Biochemist: The target is an HTH arsR-type domain-containing protein from Bacillota.

Target sequence: MEENQFPYEVYNKEKVACALQHLPTPDQIESLSNFYKIMGDPTRLMLLMALEAGELCASDLANVTNMSRSAVSHQLKTLKQACLVRSRRDGKTIFYELDDEHIYSVLKVAFEHIQEDHHHINEEKID

Starting minibinder: MSREERRERIRRTIETLKRLEAKVREFLAVMEASGDADPEKIEQFRGMLANAQALRRSREAELQ

The predicted pose of the binder on its target:
């Protein structure tokens, strides 16, 4: 795409060129969109929140979230397929935990953000 | 599974539940202070706290 084929006047050619260079590919944006869609379910967020504290088995997750065991198992399957959680067998019990530190970090930052007073964030900044 | 392996697993679950209780208490404090929090969500988190506490106490009793 040449810059002179844009439907609107280009206000800052250098910044537009830089932004175009940094856009994700269509596959990358779809993958990231799906990641957030799976995380954006209130029921799945409750399970992920519980797992931020450490590993838990499905029965303990069901008890703490007041969900049926079958509902928890279904959600854990979805989360595992999306690489948001992982499991390990310990004898006859399966324990679940967040898949890696990146998942923990995303959840932590998101919760910190929603707890902030956003008034100061809306101030205009140069650059 | 050995008795010691089972007891260590129970101890780990107790520690996880303590951390979960602390995290849920923190969320409740923020939500109740905001004044805009959905009352239904507040009640959901209060239930989660109570359930985590009850489960932790049950696990502690298993170690007696």
């Amino acid at each position: 795409m040449e810059e002179n084929q844009f439907p609107y006047e280009v206000y800052n050619k250098e910044k537009v060129a830089c932004a175009l260079q940094h856009l994700p590919t269509p596959d990358q944006i779809e993958s990231l969109s799906n990641f957030y869609k799976i995380m954006g379910d209130p029921t799945r967020l409750m399970l992920l929140m519980a797992l931020e504290a450490g590993e838990l088995c499905a029965s303990d997750l069901a008890n703490v979230t007041n969900m049926s065991r079958s509902a928890v198992s279904h959600q854990l399957k979805t989360l595992k397929q999306a690489c948001l959680v992982r499991s390990r067998r310990d004898g006859k019990t399966i324990f679940y935990e967040l898949d890696d530190e990146h998942i923990y970090s995303v959840l932590k930052v998101a919760f910190e953000h929603i707890q902030e007073d956003h008034h100061h964030i809306n101030e205009e900044k140069i650059d | 599974m050995s008795r010691e392996e089972r007891r260590e697993r129970i101890r780990r679950t107790i520690e996880t539940l303590k951390r979960l209780e602390a995290k849920v208490r923190e969320f409740l404090a923020v939500m109740e202070a905001s004044g805009d929090a959905d009352p239904e969500k507040i009640e959901q988190f209060r239930g989660m706290l109570a359930n985590a506490q009850a489960l932790r106490r049950s696990r502690e009793a298993e170690l007696q």

Structural biologist: All structures here, and all verdicts on whether binding rises, falls or holds, are computed rather than measured.

Biochemist: What does L20Y do to the starting design, our reference?

Structural biologist: It comes out far behind in the prediction. Leu20, in the binder's first helix, rests against the target's Ala50, Ala53 and Val64. With tyrosine the binder cannot be placed reliably, perhaps because the ring is too bulky for that hydrophobic patch.

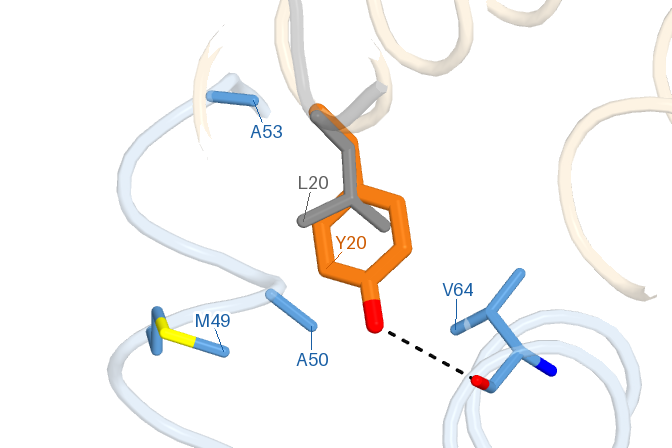
L20Y near target Met49, Ala50, Ala53 and Val64, with the old side chain gray, the new one orange and target residues blue. The close-ups each come from a single predicted structure, whose polar contacts are dashed; the text goes by what most predictions agree on, which may be fewer bonds.

Biochemist: And R19W/V30Y/A52W?

Structural biologist: Predicted binding is greatly reduced. In the reference, Arg19 hydrogen-bonds to the backbone of target Ala53, Val30 meets target Gln115, and Ala52 grazes target Val64. Three large rings may crowd the interface, but the variant's placement is uncertain and no single swap can be blamed.

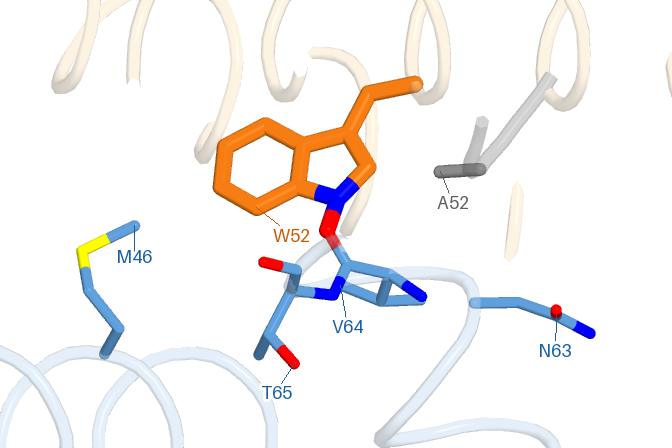
A52W beside target Met46, Asn63, Val64 and Thr65.

Biochemist: How does F27Y/D36K/N51R fare?

Structural biologist: It is expected to be a stronger binder and becomes the reference. Tyr27 keeps phenylalanine's contact with target Phe111, gives up Met49 and Gln115, and hydrogen-bonds to Glu52. Lys36, in the binder's loop, forms a new salt bridge with target Asp117. In the second helix, Arg51 hydrogen-bonds to the target backbone at both Asn63 and Val64, where asparagine reached only the first. Any of these could contribute.

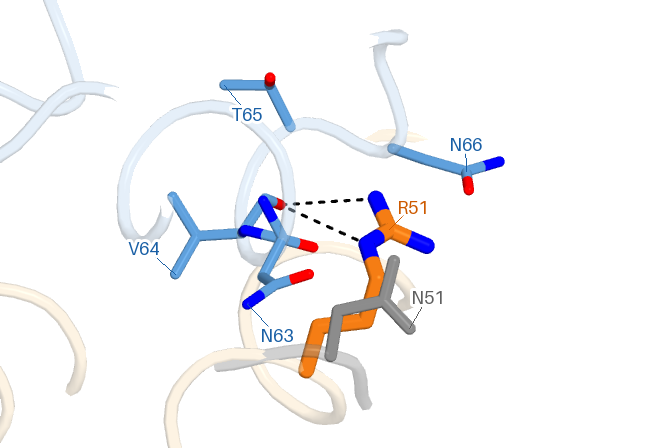
N51R with target Asn63, Val64, Thr65 and Asn66.

Biochemist: What about R12Y/L20D/M31Y?

Structural biologist: This variant falls far behind in the prediction, with no dependable binding position. The swaps replace Arg12, which pairs with target Asp90, and Met31, which touches target Phe111 and Gln115. Aspartate also brings a charge to Leu20's hydrophobic site, a plausible but unisolated cause.

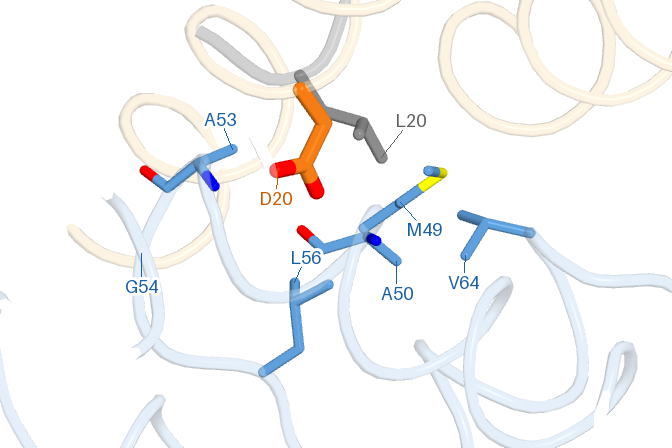
L20D laid onto the earlier design's pose, with target Ala50, Ala53, Leu56 and Val64.

Biochemist: What happens with R19Y/K23D?

Structural biologist: A much weaker binder is expected. Tyr19 still touches target Ala53 but lacks arginine's hydrogen bond to its backbone. Lys23 lies against target Glu52 and hydrogen-bonds to Tyr104, whereas Asp23 sets a negative charge beside that glutamate, which probably repels it.

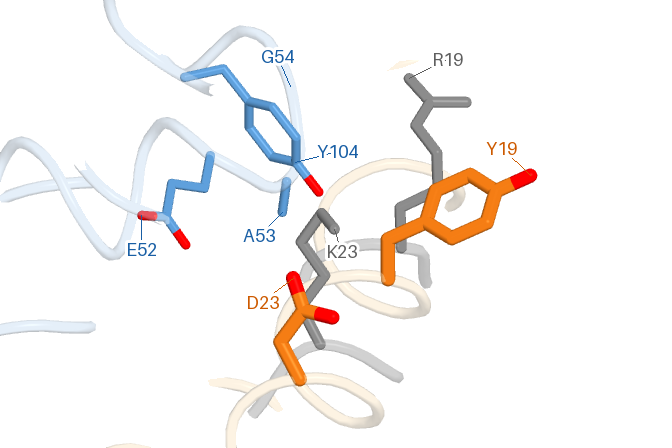
R19Y/K23D near target Glu52, Ala53, Gly54 and Tyr104.

Biochemist: And L17H/M48A?

Structural biologist: Predicted binding drops sharply, and the model cannot settle on a placement. Leu17 only brushes target Leu56 and Val64, while Met48 covers target Met46 and Ala50. Alanine would strip away that hydrophobic cover, though histidine might also disturb the binder's own packing.

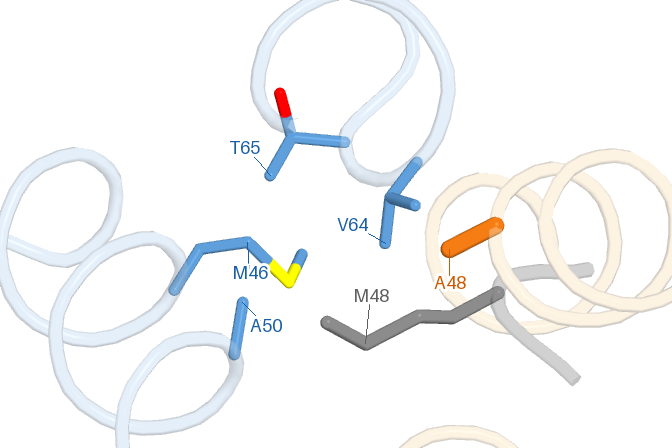
M48A with target Met46, Ala50, Val64 and Thr65.

Biochemist: What does Y27R do?

Structural biologist: Predicted binding is essentially unchanged, so the reference stays. Arginine keeps the contact with target Phe111 but loses tyrosine's hydrogen bond to Glu52, suggesting that bond is dispensable.

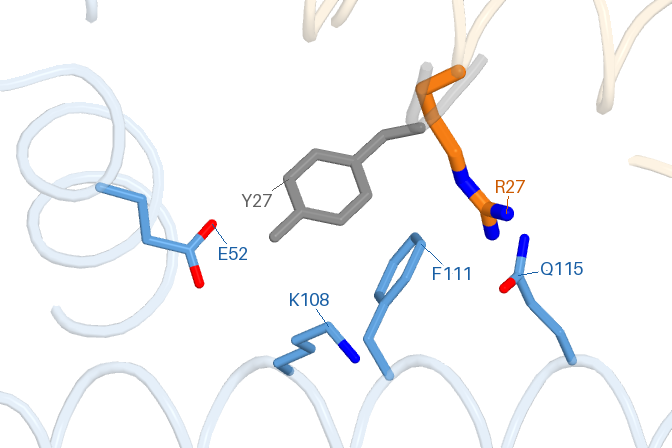
Y27R among target Glu52, Lys108, Phe111 and Gln115.

Biochemist: How about S58E/R59Y?

Structural biologist: It comes out ahead in the prediction, and both swaps carry forward. In the second helix, Tyr59 trades arginine's salt bridge with target Asp60 for a hydrogen bond and close packing against the same residue. Binder Met48 also gains contact with target Met49. Neither serine nor glutamate at 58 steadily touches the target, but an indirect contribution remains possible.

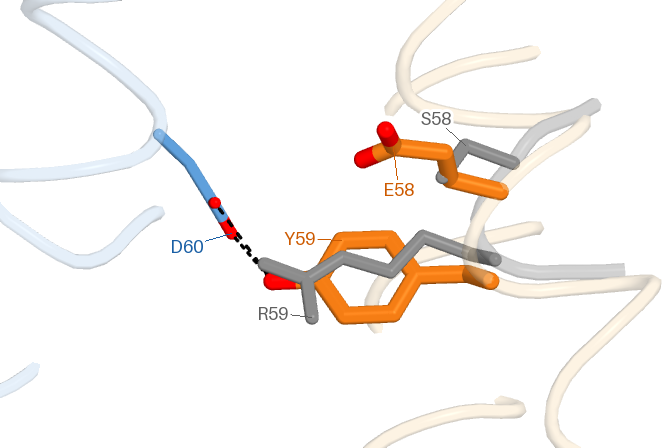
S58E/R59Y with target Asp60.

Biochemist: What comes of K23I/V30R?

Structural biologist: Predicted binding is far lower, with no trustworthy arrangement of the complex. Isoleucine removes the positive charge beside target Glu52, and arginine puts a long, charged chain where compact Val30 meets target Gln115. Either could be responsible.

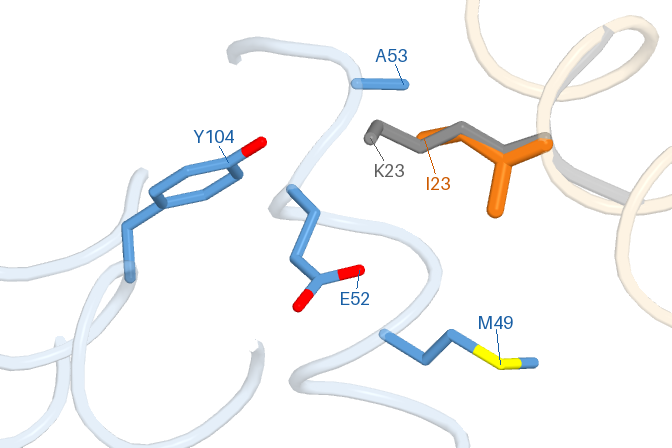
K23I laid onto the earlier design's pose, with target Met49, Glu52, Ala53 and Tyr104.

Biochemist: And K41M?

Structural biologist: Predicted binding is improved, making this the reference. Lys41, in the second helix, has no lasting target contact, and methionine just reaches target Phe111. Binder Met31 gains contact with that ring too, while Met48 loses target Met49. An uncharged, hydrophobic chain may suit the ring's surroundings better, though the direct contact is slight.

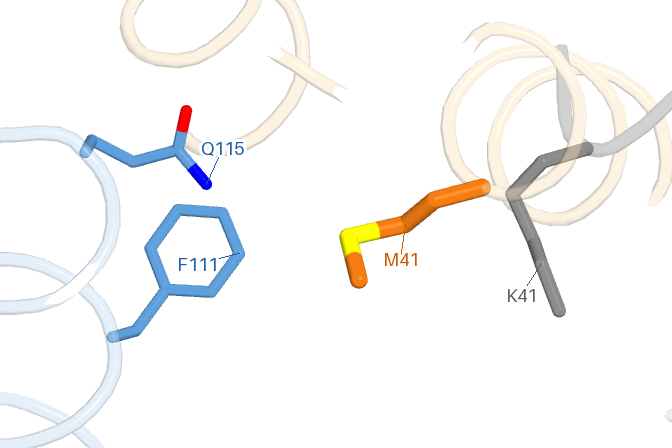
K41M near target Phe111 and Gln115.

Biochemist: How does R12Q/L20V/S34K compare?

Structural biologist: It trails far behind in the prediction. Gln12 removes a like-charge pairing with target Arg88, but the shorter Val20 keeps only Ala53 of leucine's three target partners. Lys34 touches target Gln115 without serine's hydrogen bond, and binder Thr16 and Lys23 lose contact with target Ala53. These losses probably outweigh any electrostatic relief.

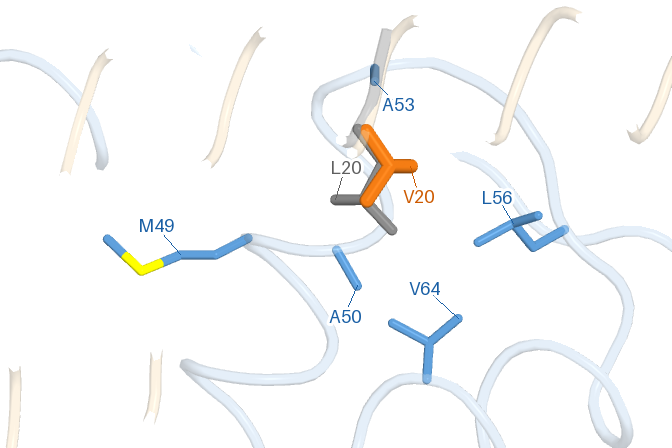
L20V with target Ala50, Ala53, Leu56 and Val64.

Biochemist: What about L20F/F45Q?

Structural biologist: It is expected to be a far weaker binder. Phe20 reaches target Ala50 and Val64 but misses Ala53. Phe45 lies against target Met46 and Met49, good partners for an aromatic ring, while polar glutamine holds neither. Both changes could matter.

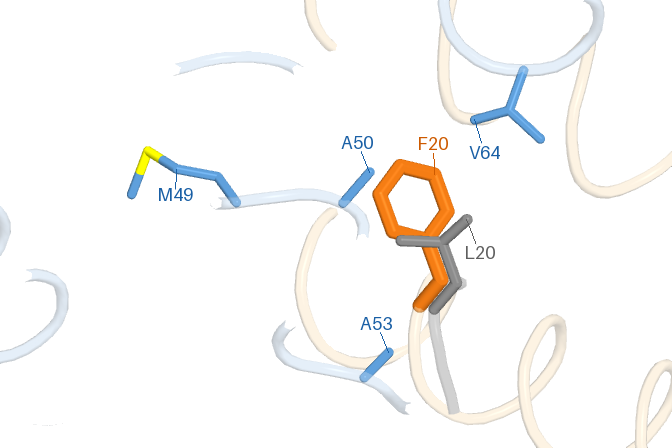
L20F against target Met49, Ala50, Ala53 and Val64.

Biochemist: And Y27D/A37R?

Structural biologist: The prediction puts it about level with the reference, which stays. Asp27 still touches target Phe111 but loses Glu52, which forms a salt bridge with binder Lys23 instead, possibly compensating. In the loop, Arg37 gives up only alanine's faint contact with target Gln115.

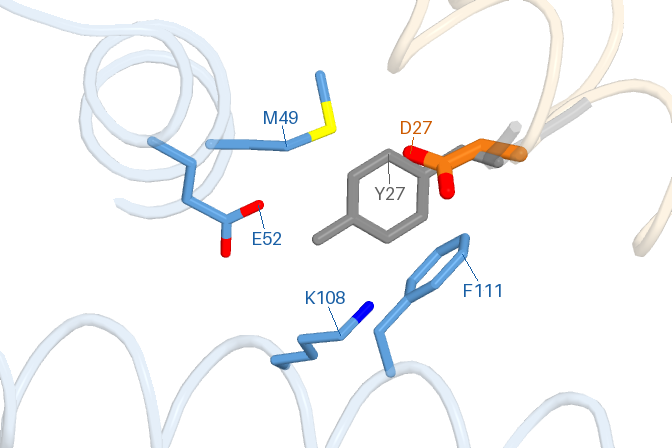
Y27D among target Met49, Glu52, Lys108 and Phe111.

Biochemist: What does Q44H/A52L give?

Structural biologist: A large fall in predicted binding. His44 and Leu52 turn glancing contacts with target Met46 and Val64, respectively, into fuller ones. Yet binder Leu20 loses target Val64, Lys23 loses Ala53, and Met31 loses Phe111. The added bulk on the second helix may push the first out of place.

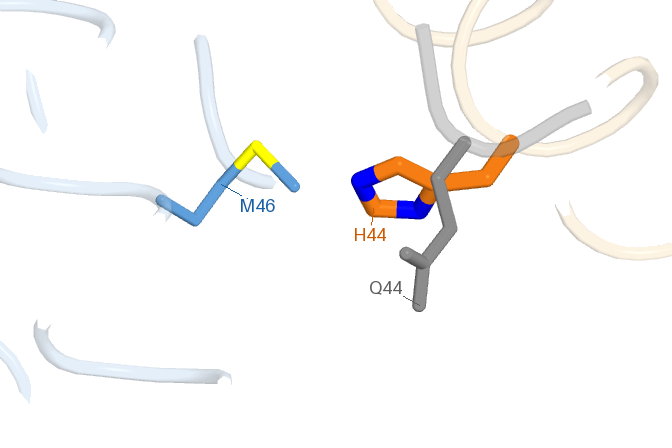
Q44H beside target Met46.

Biochemist: And Y27F/Y59R, which restores two starting residues?

Structural biologist: It lands far behind in the prediction. Phe27 touches target Phe111 and Gln115 but not Glu52, Arg59 returns to its salt bridge with target Asp60, and binder Met31 loses Phe111. Since position 27 tolerates other swaps, losing Tyr59 is the likelier cause, though this variant doesn't isolate it.

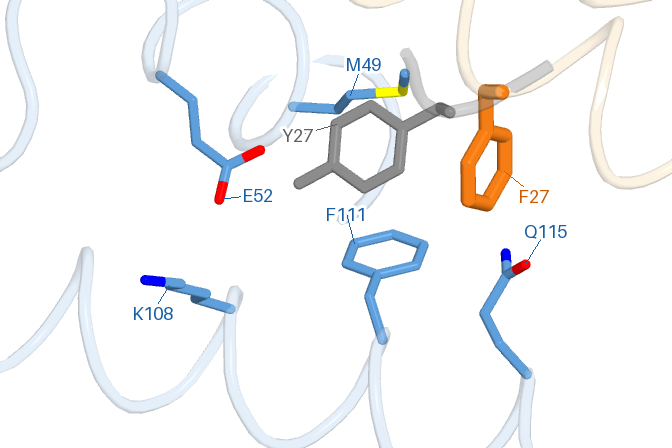
Y27F with target Met49, Glu52, Lys108, Phe111 and Gln115.

Biochemist: What does L20Y do in the current reference?

Structural biologist: Predicted binding is again greatly reduced. Tyr20 touches target Ala50 and Val64 but loses Ala53, as does binder Thr16, and binder Phe45 loses target Met46. New contacts from Lys23 to target Tyr104 and Phe45 to target Phe111 apparently cannot make up for the poorer fit.

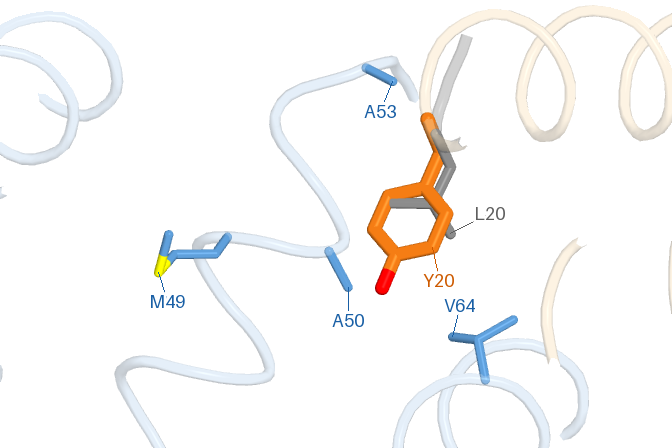
L20Y beside target Met49, Ala50, Ala53 and Val64.

Biochemist: Which design is best overall?

Structural biologist: The one carrying F27Y/D36K/K41M/N51R/S58E/R59Y. It is expected to be a far stronger binder than the start, and its interface is modelled with confidence, although Lys36's salt bridge no longer features.

Final sequence: MSREERRERIRRTIETLKRLEAKVREYLAVMEASGKADPEMIEQFRGMLARAQALRREYEAELQ

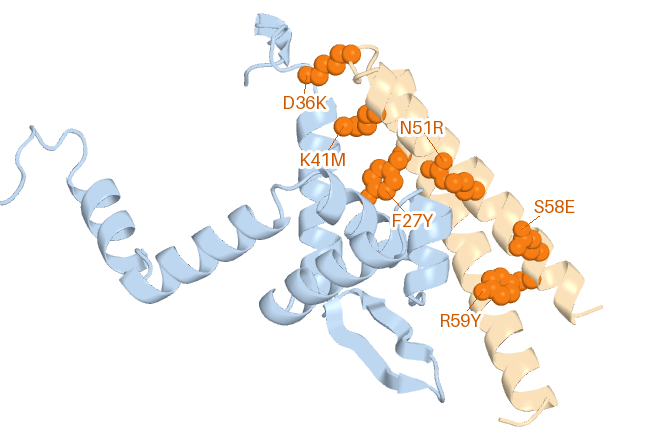
The final complex, with the target pale blue, the binder pale orange and side chains that differ from the start as orange spheres.

Biochemist: So what does this target want from a binder?

Structural biologist: The predictions favor leucine at binder position 20, spanning target Ala50, Ala53 and Val64, and hydrophobic Phe45 and Met48 around target Met46. Methionines at 31 and 41 suit the area around target Phe111, while position 27 accepts quite different side chains.

Among polar contacts, they favor Arg19 and Arg51 bonding to the target backbone, Lys23 beside target Glu52, and Tyr59 against target Asp60, though this evidence comes from combined swaps. They most clearly disfavor tyrosine at 20, and the other replacements there fare badly in combination. Variants that remove the positive charge at 23, make 45 polar, shorten 48, or add bulk at 30 or 52 also fall behind, so the predictions favor avoiding those changes.